# Substitutions in an antibody Fv against a carrier domain-containing protein

The target is a carrier domain-containing protein from Candidatus Marinimicrobia, possibly a single domain of it.

Target (residues unprefixed): MNVLEFIQNMLNDIFPEGEYDGSATFQDLIDGDIDELTLTHFLYAIELEYKVNLPETLTDNPDMVLNDFAKEVEKLSPSDDPMFRYNLLKTVSDEIAACYFDEDFTEE

Starting Fv (heavy chain H:, light chain L:, each numbered sequentially): VH: EVQLVESGGGLVQPKGSLKLSCATSGFFFIMYAMHWVRQAPGKDLEWVARIADDFFGYATYYAASVKDRITISRDDSQSMLYLEMNSLRSEDTAMYYCVREHLIKGKRWLDFWGQGTTLTVSS VL: EIQMTQTTSSLSASLGDRVTISCRASQDISNYLNWYQQQPDGAVKLLIYYASNLHSGVPSRFSGSGSGTDYSLTITNLEQEDIATYFCQQSRRMPWTFGGGTKLEIK

Modelled complex:
Amino acid sequence: MNVLEFIQNMLNDIFPEGEYDGSATFQDLIDGDIDELTLTHFLYAIELEYKVNLPETLTDNPDMVLNDFAKEVEKLSPSDDPMFRYNLLKTVSDEIAACYFDEDFTEE
Amino acid sequence: EVQLVESGGGLVQPKGSLKLSCATSGFFFIMYAMHWVRQAPGKDLEWVARIADDFFGYATYYAASVKDRITISRDDSQSMLYLEMNSLRSEDTAMYYCVREHLIKGKRWLDFWGQGTTLTVSS
Amino acid sequence: EIQMTQTTSSLSASLGDRVTISCRASQDISNYLNWYQQQPDGAVKLLIYYASNLHSGVPSRFSGSGSGTDYSLTITNLEQEDIATYFCQQSRRMPWTFGGGTKLEIK
């Protein structure tokens, strides 16, 4: 299964009624069925699956096309630097979690 | 297809311990928070515990009735959810369900439930 | 914690009937209300989420309504397979809590 197929399968698992071809951009996903939290969660899952650290040039680009994203992931060298991923994830997760929970419910 | 299969229930003596398991398949387990929900014979459904995925730091939350006596945990490499229970009491006798949580745009619901496993604490 | 009340514990109806099951929260839950069906064998499945959204694969004869503290599940054109216990559940605030259930029987 190539990287694009893996990405499409994961998006279809989360959103079974959605359609995600390789020409969609990250902004198309956000404008559609996927909120910002889910997109970030999906990007983290890619890091875990392929053991890579995604640079901000790939993740902070709303015009990034899924097919091009998959090709860039294939070029990355696997990493096992858990400190870097941990720090980035913690920062993003705290900010995003605060945006999506009611005043009395938080994940910790 | 999504599958959640609980196991590890049985007959246990008071003050005993038991570990329940839930084998999951058919979905990307790492993307979901997971729950345990129980139902004592003839009683209401009672939420027991929740564990987030890695993205949310594996954060855990427990019902007050079971706090300090149970531990929820998960193994993402094997797609397994666990509930370790200690100091068992007769009121812990129930059917225990493994349950998946879906989160979309700040809304959460329990979309898939296992068939359940029965724990009986002898009196 | 938020108490969920289903005042009707048992309901009898005929095939083809329309029934409404009520659920009340002890405080405003802002549509964070889900409905579940429990079969006699204990199997549970989601019917309605966020007060009124039909879960995938659930027949369109099921619908949810309400706001604030008062919510309802409506089943039209009752069928034999609808014999079950129906639970509401709030997801506004932890701990998540369930109603006491309404057992539906076909007479």

All structures and binding outcomes here are computed predictions, with no measurements behind them.

## Round 1: H:D53->Y and H:A59->L

In CDR-H2, H:D53 hydrogen-bonds to target H41, while H:A59 makes no lasting contact. With both substitutions, predicted binding is greatly weakened relative to the starting parent sequence. The variant cannot be placed reliably, perhaps because tyrosine is too bulky to replace aspartate beside the histidine.

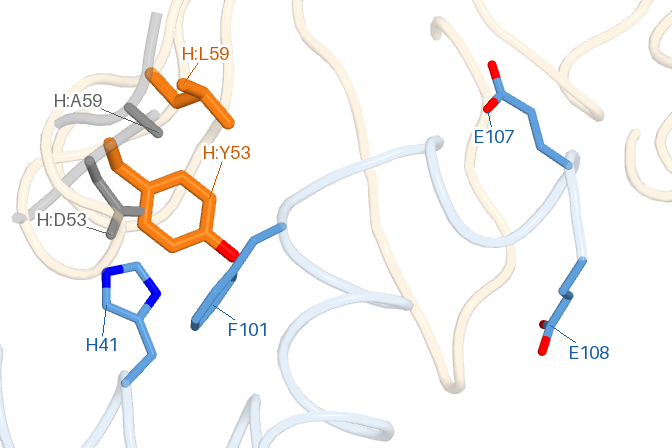
H:D53->Y and H:A59->L with target H41 and F101; in close-ups, old side chains are gray, new ones orange and target residues blue. Dashes in these pictures mark polar contacts in a single prediction; the description keeps to bonds found in a majority of the models.

## Round 2: H:F56->I, H:I104->W and H:G106->D

H:F56 grazes L37 and H41. In CDR-H3, H:I104 rests against F15, and H:G106 lies near D35 and Y100. For this variant, predicted affinity declines sharply. No dependable complex emerges, though crowding by tryptophan or repulsion between the new aspartate and D35 could contribute.

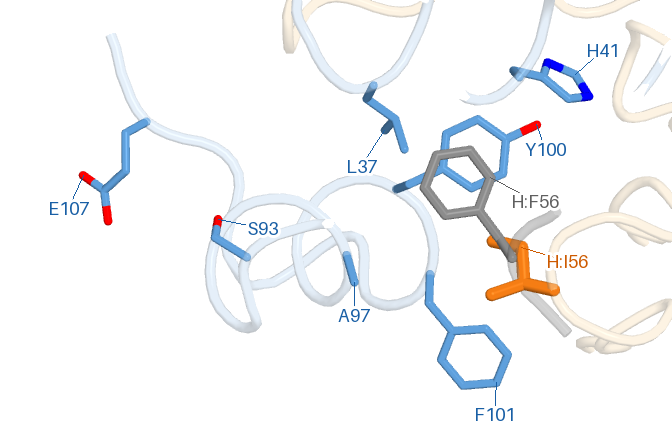
H:F56->I with target L37, H41 and Y100.

## Round 3: H:Y32->F, H:R50->M and H:D53->G

H:Y32, in CDR-H1, brushes D13 and I14. H:R50 brushes F105, and H:D53 bonds to H41. Given these substitutions, modelled binding drops steeply. The binding geometry becomes uncertain. All three remove polar groups, and glycine cannot supply the side-chain bond to H41.

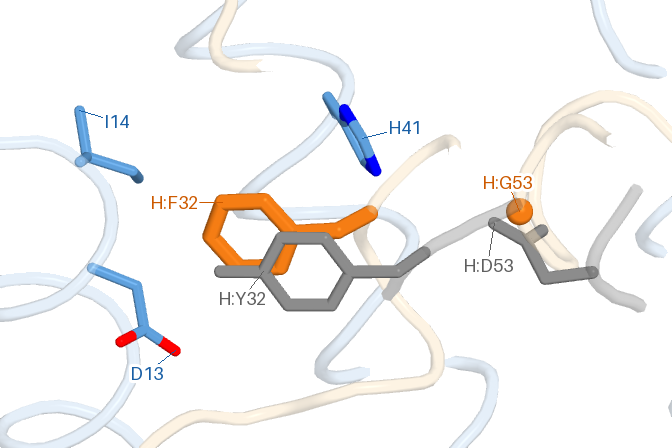
H:Y32->F and H:D53->G with target D13, I14 and H41.

## Round 4: H:Y32->R and H:A59->E

H:Y32 only skims D13 and I14, and H:A59 has no steady partner. For this pair, predicted binding is higher, and the variant becomes the parent sequence. H:R32 forms a salt bridge with D13 and hydrogen-bonds to its backbone, while H:M31 gains contact with A45. Since H:E59 finds no partner, charge pairing by arginine is the likelier cause, although it is not tested alone.

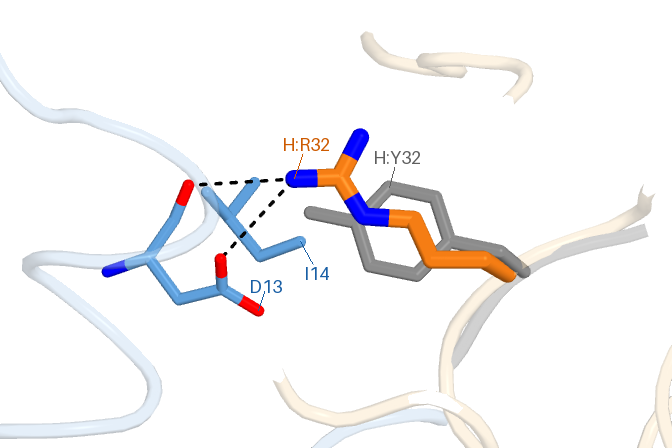
H:Y32->R with target D13 and I14.

## Round 5: H:R100->F and H:R108->Q

In CDR-H3, H:R100 lies near D13. H:R108 forms a salt bridge with D104, bonds to the Y100 backbone and leans on F105. If we introduce both substitutions, we see looser predicted binding. The binder shifts, H:F100 makes no steady contact, and H:Q108 keeps only F105. Losing two positive charges probably suits this acidic target poorly, even though H:K105 gains a salt bridge with D33.

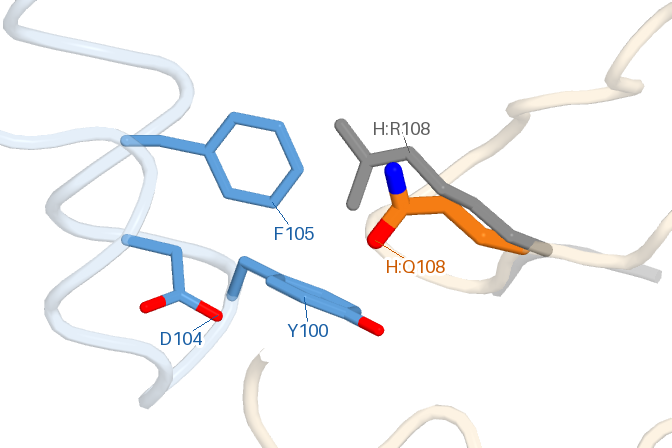
H:R108->Q with target Y100, D104 and F105.

## Round 6: H:L103->K and L:R93->F

H:L103 sits against Y100, and L:R93, in CDR-L3, pairs with E103. Predicted binding is greatly weakened relative to the parent sequence. No reliable structure shows why, but the pair puts a charge at a hydrophobic contact and a nonpolar ring beside an acid.

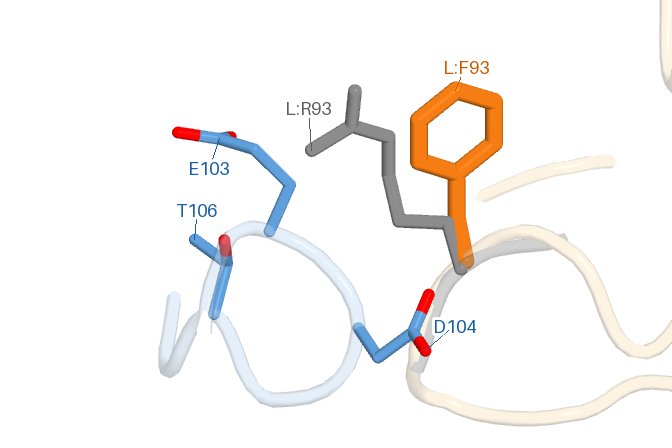
L:R93->F, overlaid on the parent's pose, with target E103, D104 and T106.

## Round 7: H:F27->Y and H:D54->Q

H:F27 grazes D13. H:D54 lies against Y44, hydrogen-bonds to it and forms a salt bridge with R85. For this variant, predicted affinity declines steeply. Its placement is unresolved, but the longer, neutral glutamine cannot keep the salt bridge, which may matter.

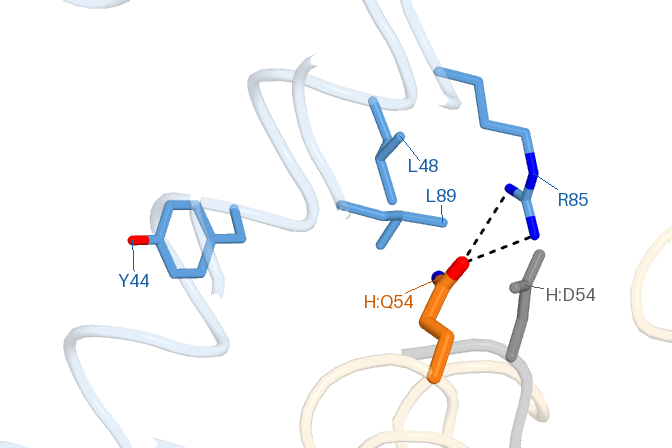
H:D54->Q with target Y44 and R85.

## Round 8: H:M31->T and H:D54->E

H:M31 contacts H41 and A45, while H:D54 engages Y44 and R85. Given these substitutions, modelled binding drops sharply. H:T31 keeps only H41, H:E54 merely brushes Y44, L48 and R85, and H:F28 loses its backbone bond to D13. Glutamate preserves the charge but not the bonds, suggesting that length matters at H:54. The shorter threonine may share the blame.

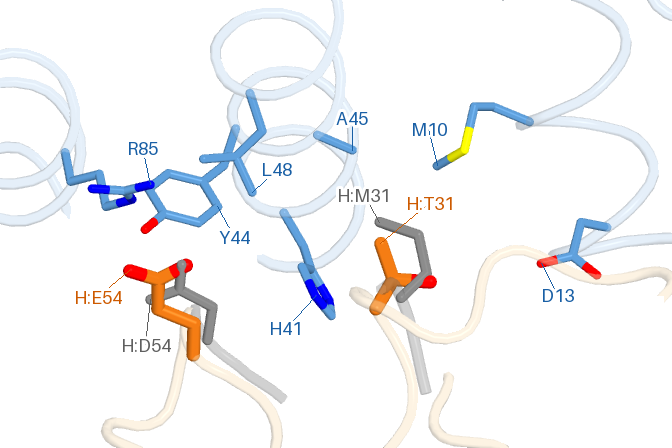
H:M31->T and H:D54->E with target H41, Y44, A45 and R85.

## Round 9: L:R93->K and L:M94->N

L:R93 pairs with E103. L:M94 contacts D104 and F105 and shares a backbone hydrogen bond with D104. For this pair, predicted binding is roughly steady, and the parent sequence stays. Both new residues only skim the target, so the old contacts appear dispensable. The lost salt bridge alone therefore seems unlikely to explain round 6.

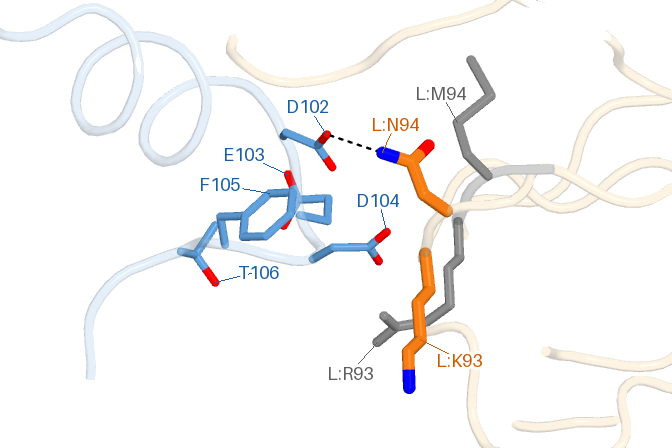
L:R93->K and L:M94->N with target E103, D104 and F105.

## Round 10: H:M31->L, H:R50->I and H:L103->Y

H:M31 touches H41 and A45, H:R50 touches F105, and H:L103 touches Y100. If we introduce all three substitutions, we see tighter predicted binding, and this becomes the parent sequence.

The binder settles differently. H:L31 nestles among M10, H41 and F42, H:I50 meets F101, and H:Y103 meets L37. In CDR-H2, H:A52, H:F55 and H:F56 gain Y100, S93 and I96 respectively, while some older contacts lapse. Better hydrophobic fit is a plausible reason, but no single substitution can be credited.

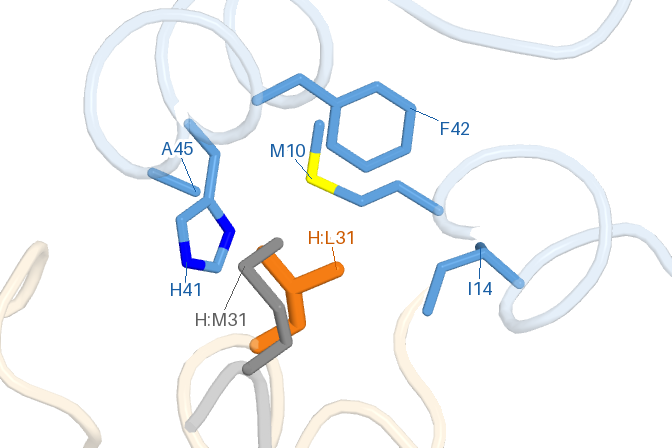
H:M31->L with target M10, H41 and F42.

## Round 11: H:L31->Y and H:E59->D

H:L31 lies among M10, H41 and F42, and H:E59 now rests against A97, Y100 and F101. Predicted binding is greatly weakened relative to the parent sequence. No trustworthy arrangement is found. Tyrosine may overfill the space that leucine occupies, and aspartate has less reach than glutamate.

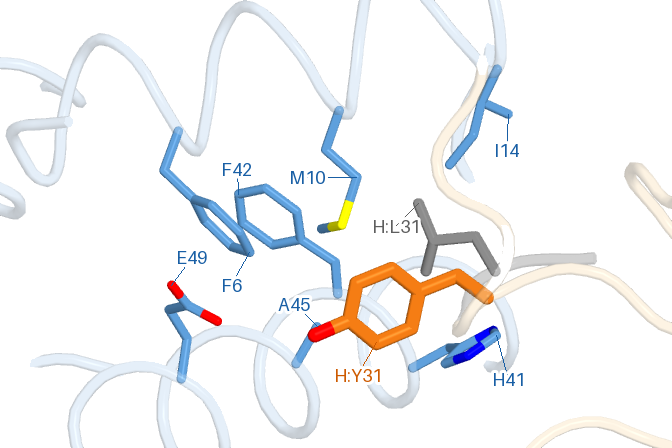
H:L31->Y with target M10, H41 and F42.

## Round 12: H:F27->I, H:F55->L and H:G106->A

H:F27 brushes D13, and the H:G106 backbone bonds to T106. H:F55 spans L37, T40, H41, Y44 and S93. For this variant, predicted affinity declines sharply, leaving no credible complex. Leucine may cover too little of the ring's site, or alanine may restrict a backbone shape that glycine allows.

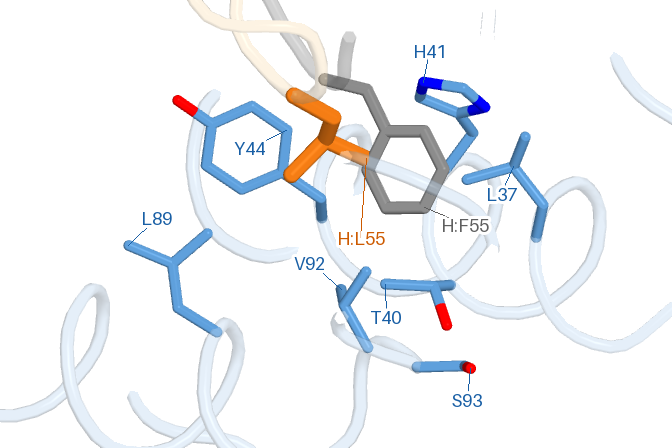
H:F55->L with target L37, T40, H41 and Y44.

## Round 13: H:L31->W and H:F55->I

H:L31 and H:F55 occupy hydrophobic sites that share H41. Given both substitutions, modelled binding drops steeply. The variant has no well-defined position on the target. The result echoes rounds 11 and 12, suggesting that a large ring at H:31, a smaller side chain at H:55, or both, fit poorly.

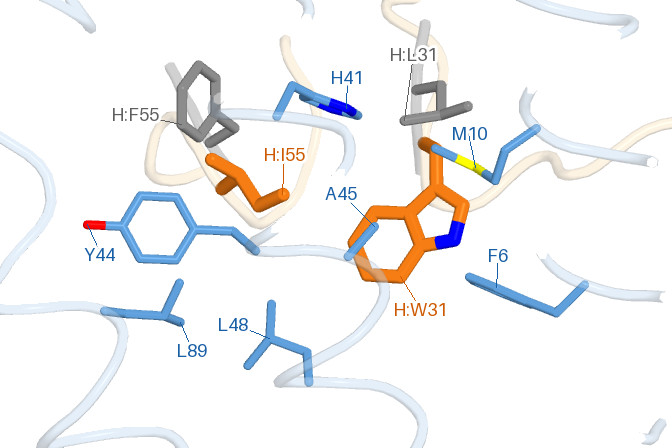
H:L31->W and H:F55->I with target M10, H41 and Y44.

## Round 14: H:Y103->T and L:M94->F

H:Y103 contacts L37, and L:M94 contacts F101. For this pair, predicted binding is about steady, so the parent sequence is kept. H:T103 loses touch with the target, while L:F94 retains F101. New hydrogen bonds, from H:K105 to D35, H:R108 to Y100 and L:Y32 to T106, may offset the loss.

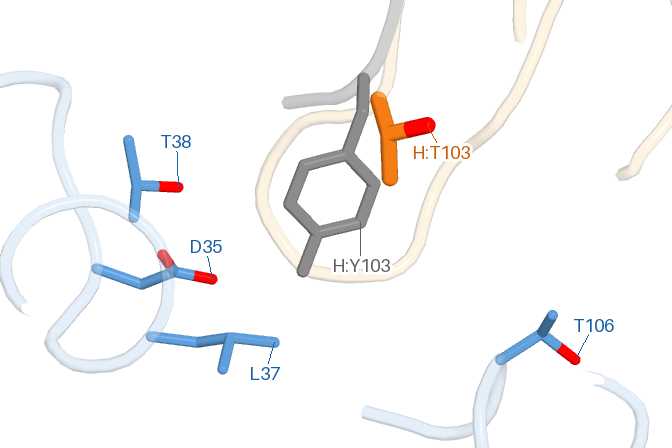
H:Y103->T with target L37 and T38.

## Round 15: H:R32->Y, H:E59->A and H:Y103->L

These substitutions restore starting residues. H:R32 pairs with D13, H:E59 contacts A97, Y100 and F101, and H:Y103 contacts L37. If we introduce all three, we see roughly steady predicted binding, and the parent sequence stays.

H:A59 keeps F101, and H:L103 makes only glancing contacts. H:Y32 hydrogen-bonds to D13 while H:R100 takes over the salt bridge, which may explain why H:R32 is replaceable here. The result also points to H:L31 or H:I50 as the likelier source of the round 10 gain.

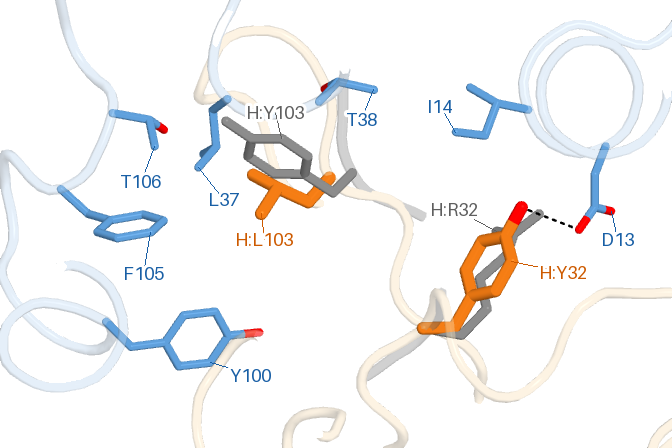
H:R32->Y and H:Y103->L with target D13, L37 and Y100.

## Round 16: H:R32->N and H:D53->T

H:R32 engages D13, and H:D53 bonds to H41. Predicted binding is greatly weakened relative to the parent sequence. H:N32 hardly reaches D13, yet H:R100 again supplies a salt bridge and H:T53 still bonds to H41. H:F55 loses S93, and H:R108 loses a bond to Y100. These changes only partly explain so large a loss.

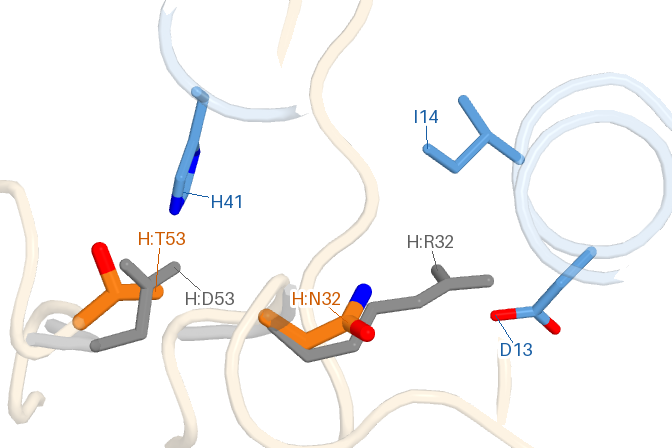
H:R32->N and H:D53->T with target D13 and H41.

## Round 17: L:R92->G and L:R93->Q

L:R92 forms salt bridges with E103 and E107, and L:R93 with E103. For this variant, predicted affinity declines. L:G92 only grazes E103 and F105, and L:Q93 rests against F105. Round 9 kept both positive charges, so this acidic stretch probably favors some positive charge in CDR-L3.

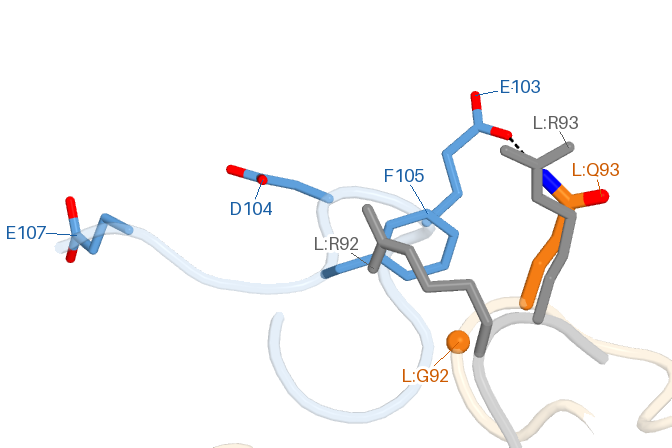
L:R92->G and L:R93->Q with target E103, F105 and E107.

## Round 18: H:F28->V and H:Y103->L

H:F28 lies against F6, N9, M10 and D13, with a backbone bond to D13. H:Y103 contacts L37. Given these substitutions, modelled binding rises, and the variant becomes the parent sequence.

H:V28 keeps F6, N9, M10 and the backbone bond, while H:L103 has no steady contact. H:R100 gains a salt bridge with D13, and H:K105 and H:R108 gain hydrogen bonds to D35 and Y100. The smaller valine may let the loops settle more closely, but similar bonds appear in rounds 14 and 15 without a gain, so the cause remains uncertain.

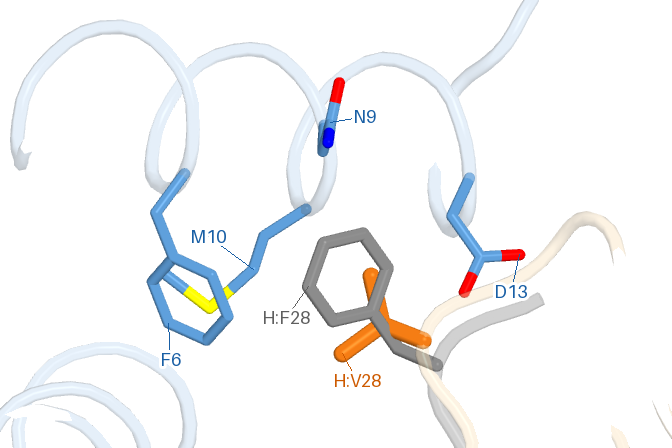
H:F28->V with target F6, N9, M10 and D13.

## The resulting design

The round 18 variant is the best overall, with a confidently modelled interface and far stronger predicted binding than the start. It carries H:F28->V, H:M31->L, H:Y32->R, H:R50->I and H:A59->E.

Final Fv: VH: EVQLVESGGGLVQPKGSLKLSCATSGFVFILRAMHWVRQAPGKDLEWVAIIADDFFGYETYYAASVKDRITISRDDSQSMLYLEMNSLRSEDTAMYYCVREHLIKGKRWLDFWGQGTTLTVSS VL: EIQMTQTTSSLSASLGDRVTISCRASQDISNYLNWYQQQPDGAVKLLIYYASNLHSGVPSRFSGSGSGTDYSLTITNLEQEDIATYFCQQSRRMPWTFGGGTKLEIK

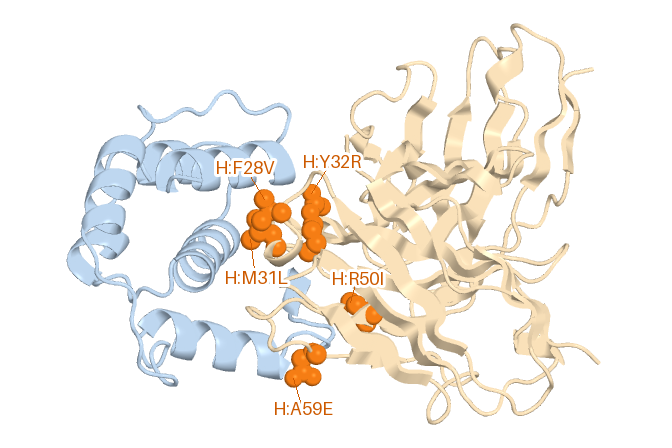
The final complex, with the target pale blue, the binder pale orange and side chains that differ from the start as orange spheres.

## What the predictions favor

The predictions favor moderately sized aliphatic residues against the target's hydrophobic patches: valine at H:28 for F6 and M10, leucine at H:31 for M10, H41 and F42, and isoleucine at H:50 for F101. They also favor keeping CDR-H2's central run, with aspartates at H:53 for H41 and H:54 for Y44 and R85, followed by phenylalanines at H:55 and H:56.

Around this core, positive or hydrogen-bonding side chains suit the acidic surface. H:R32 and H:R100 meet D13, H:R108 bonds to Y100, and L:R92 and L:R93 meet E107 and E103. H:103 and L:94 appear more tolerant.

The changes to avoid are large rings or threonine at H:31, replacement of H:53 through H:56 or H:G106, and removal of paired arginines from CDR-H3 or CDR-L3. Because every round combines substitutions, these preferences for individual positions remain inferences.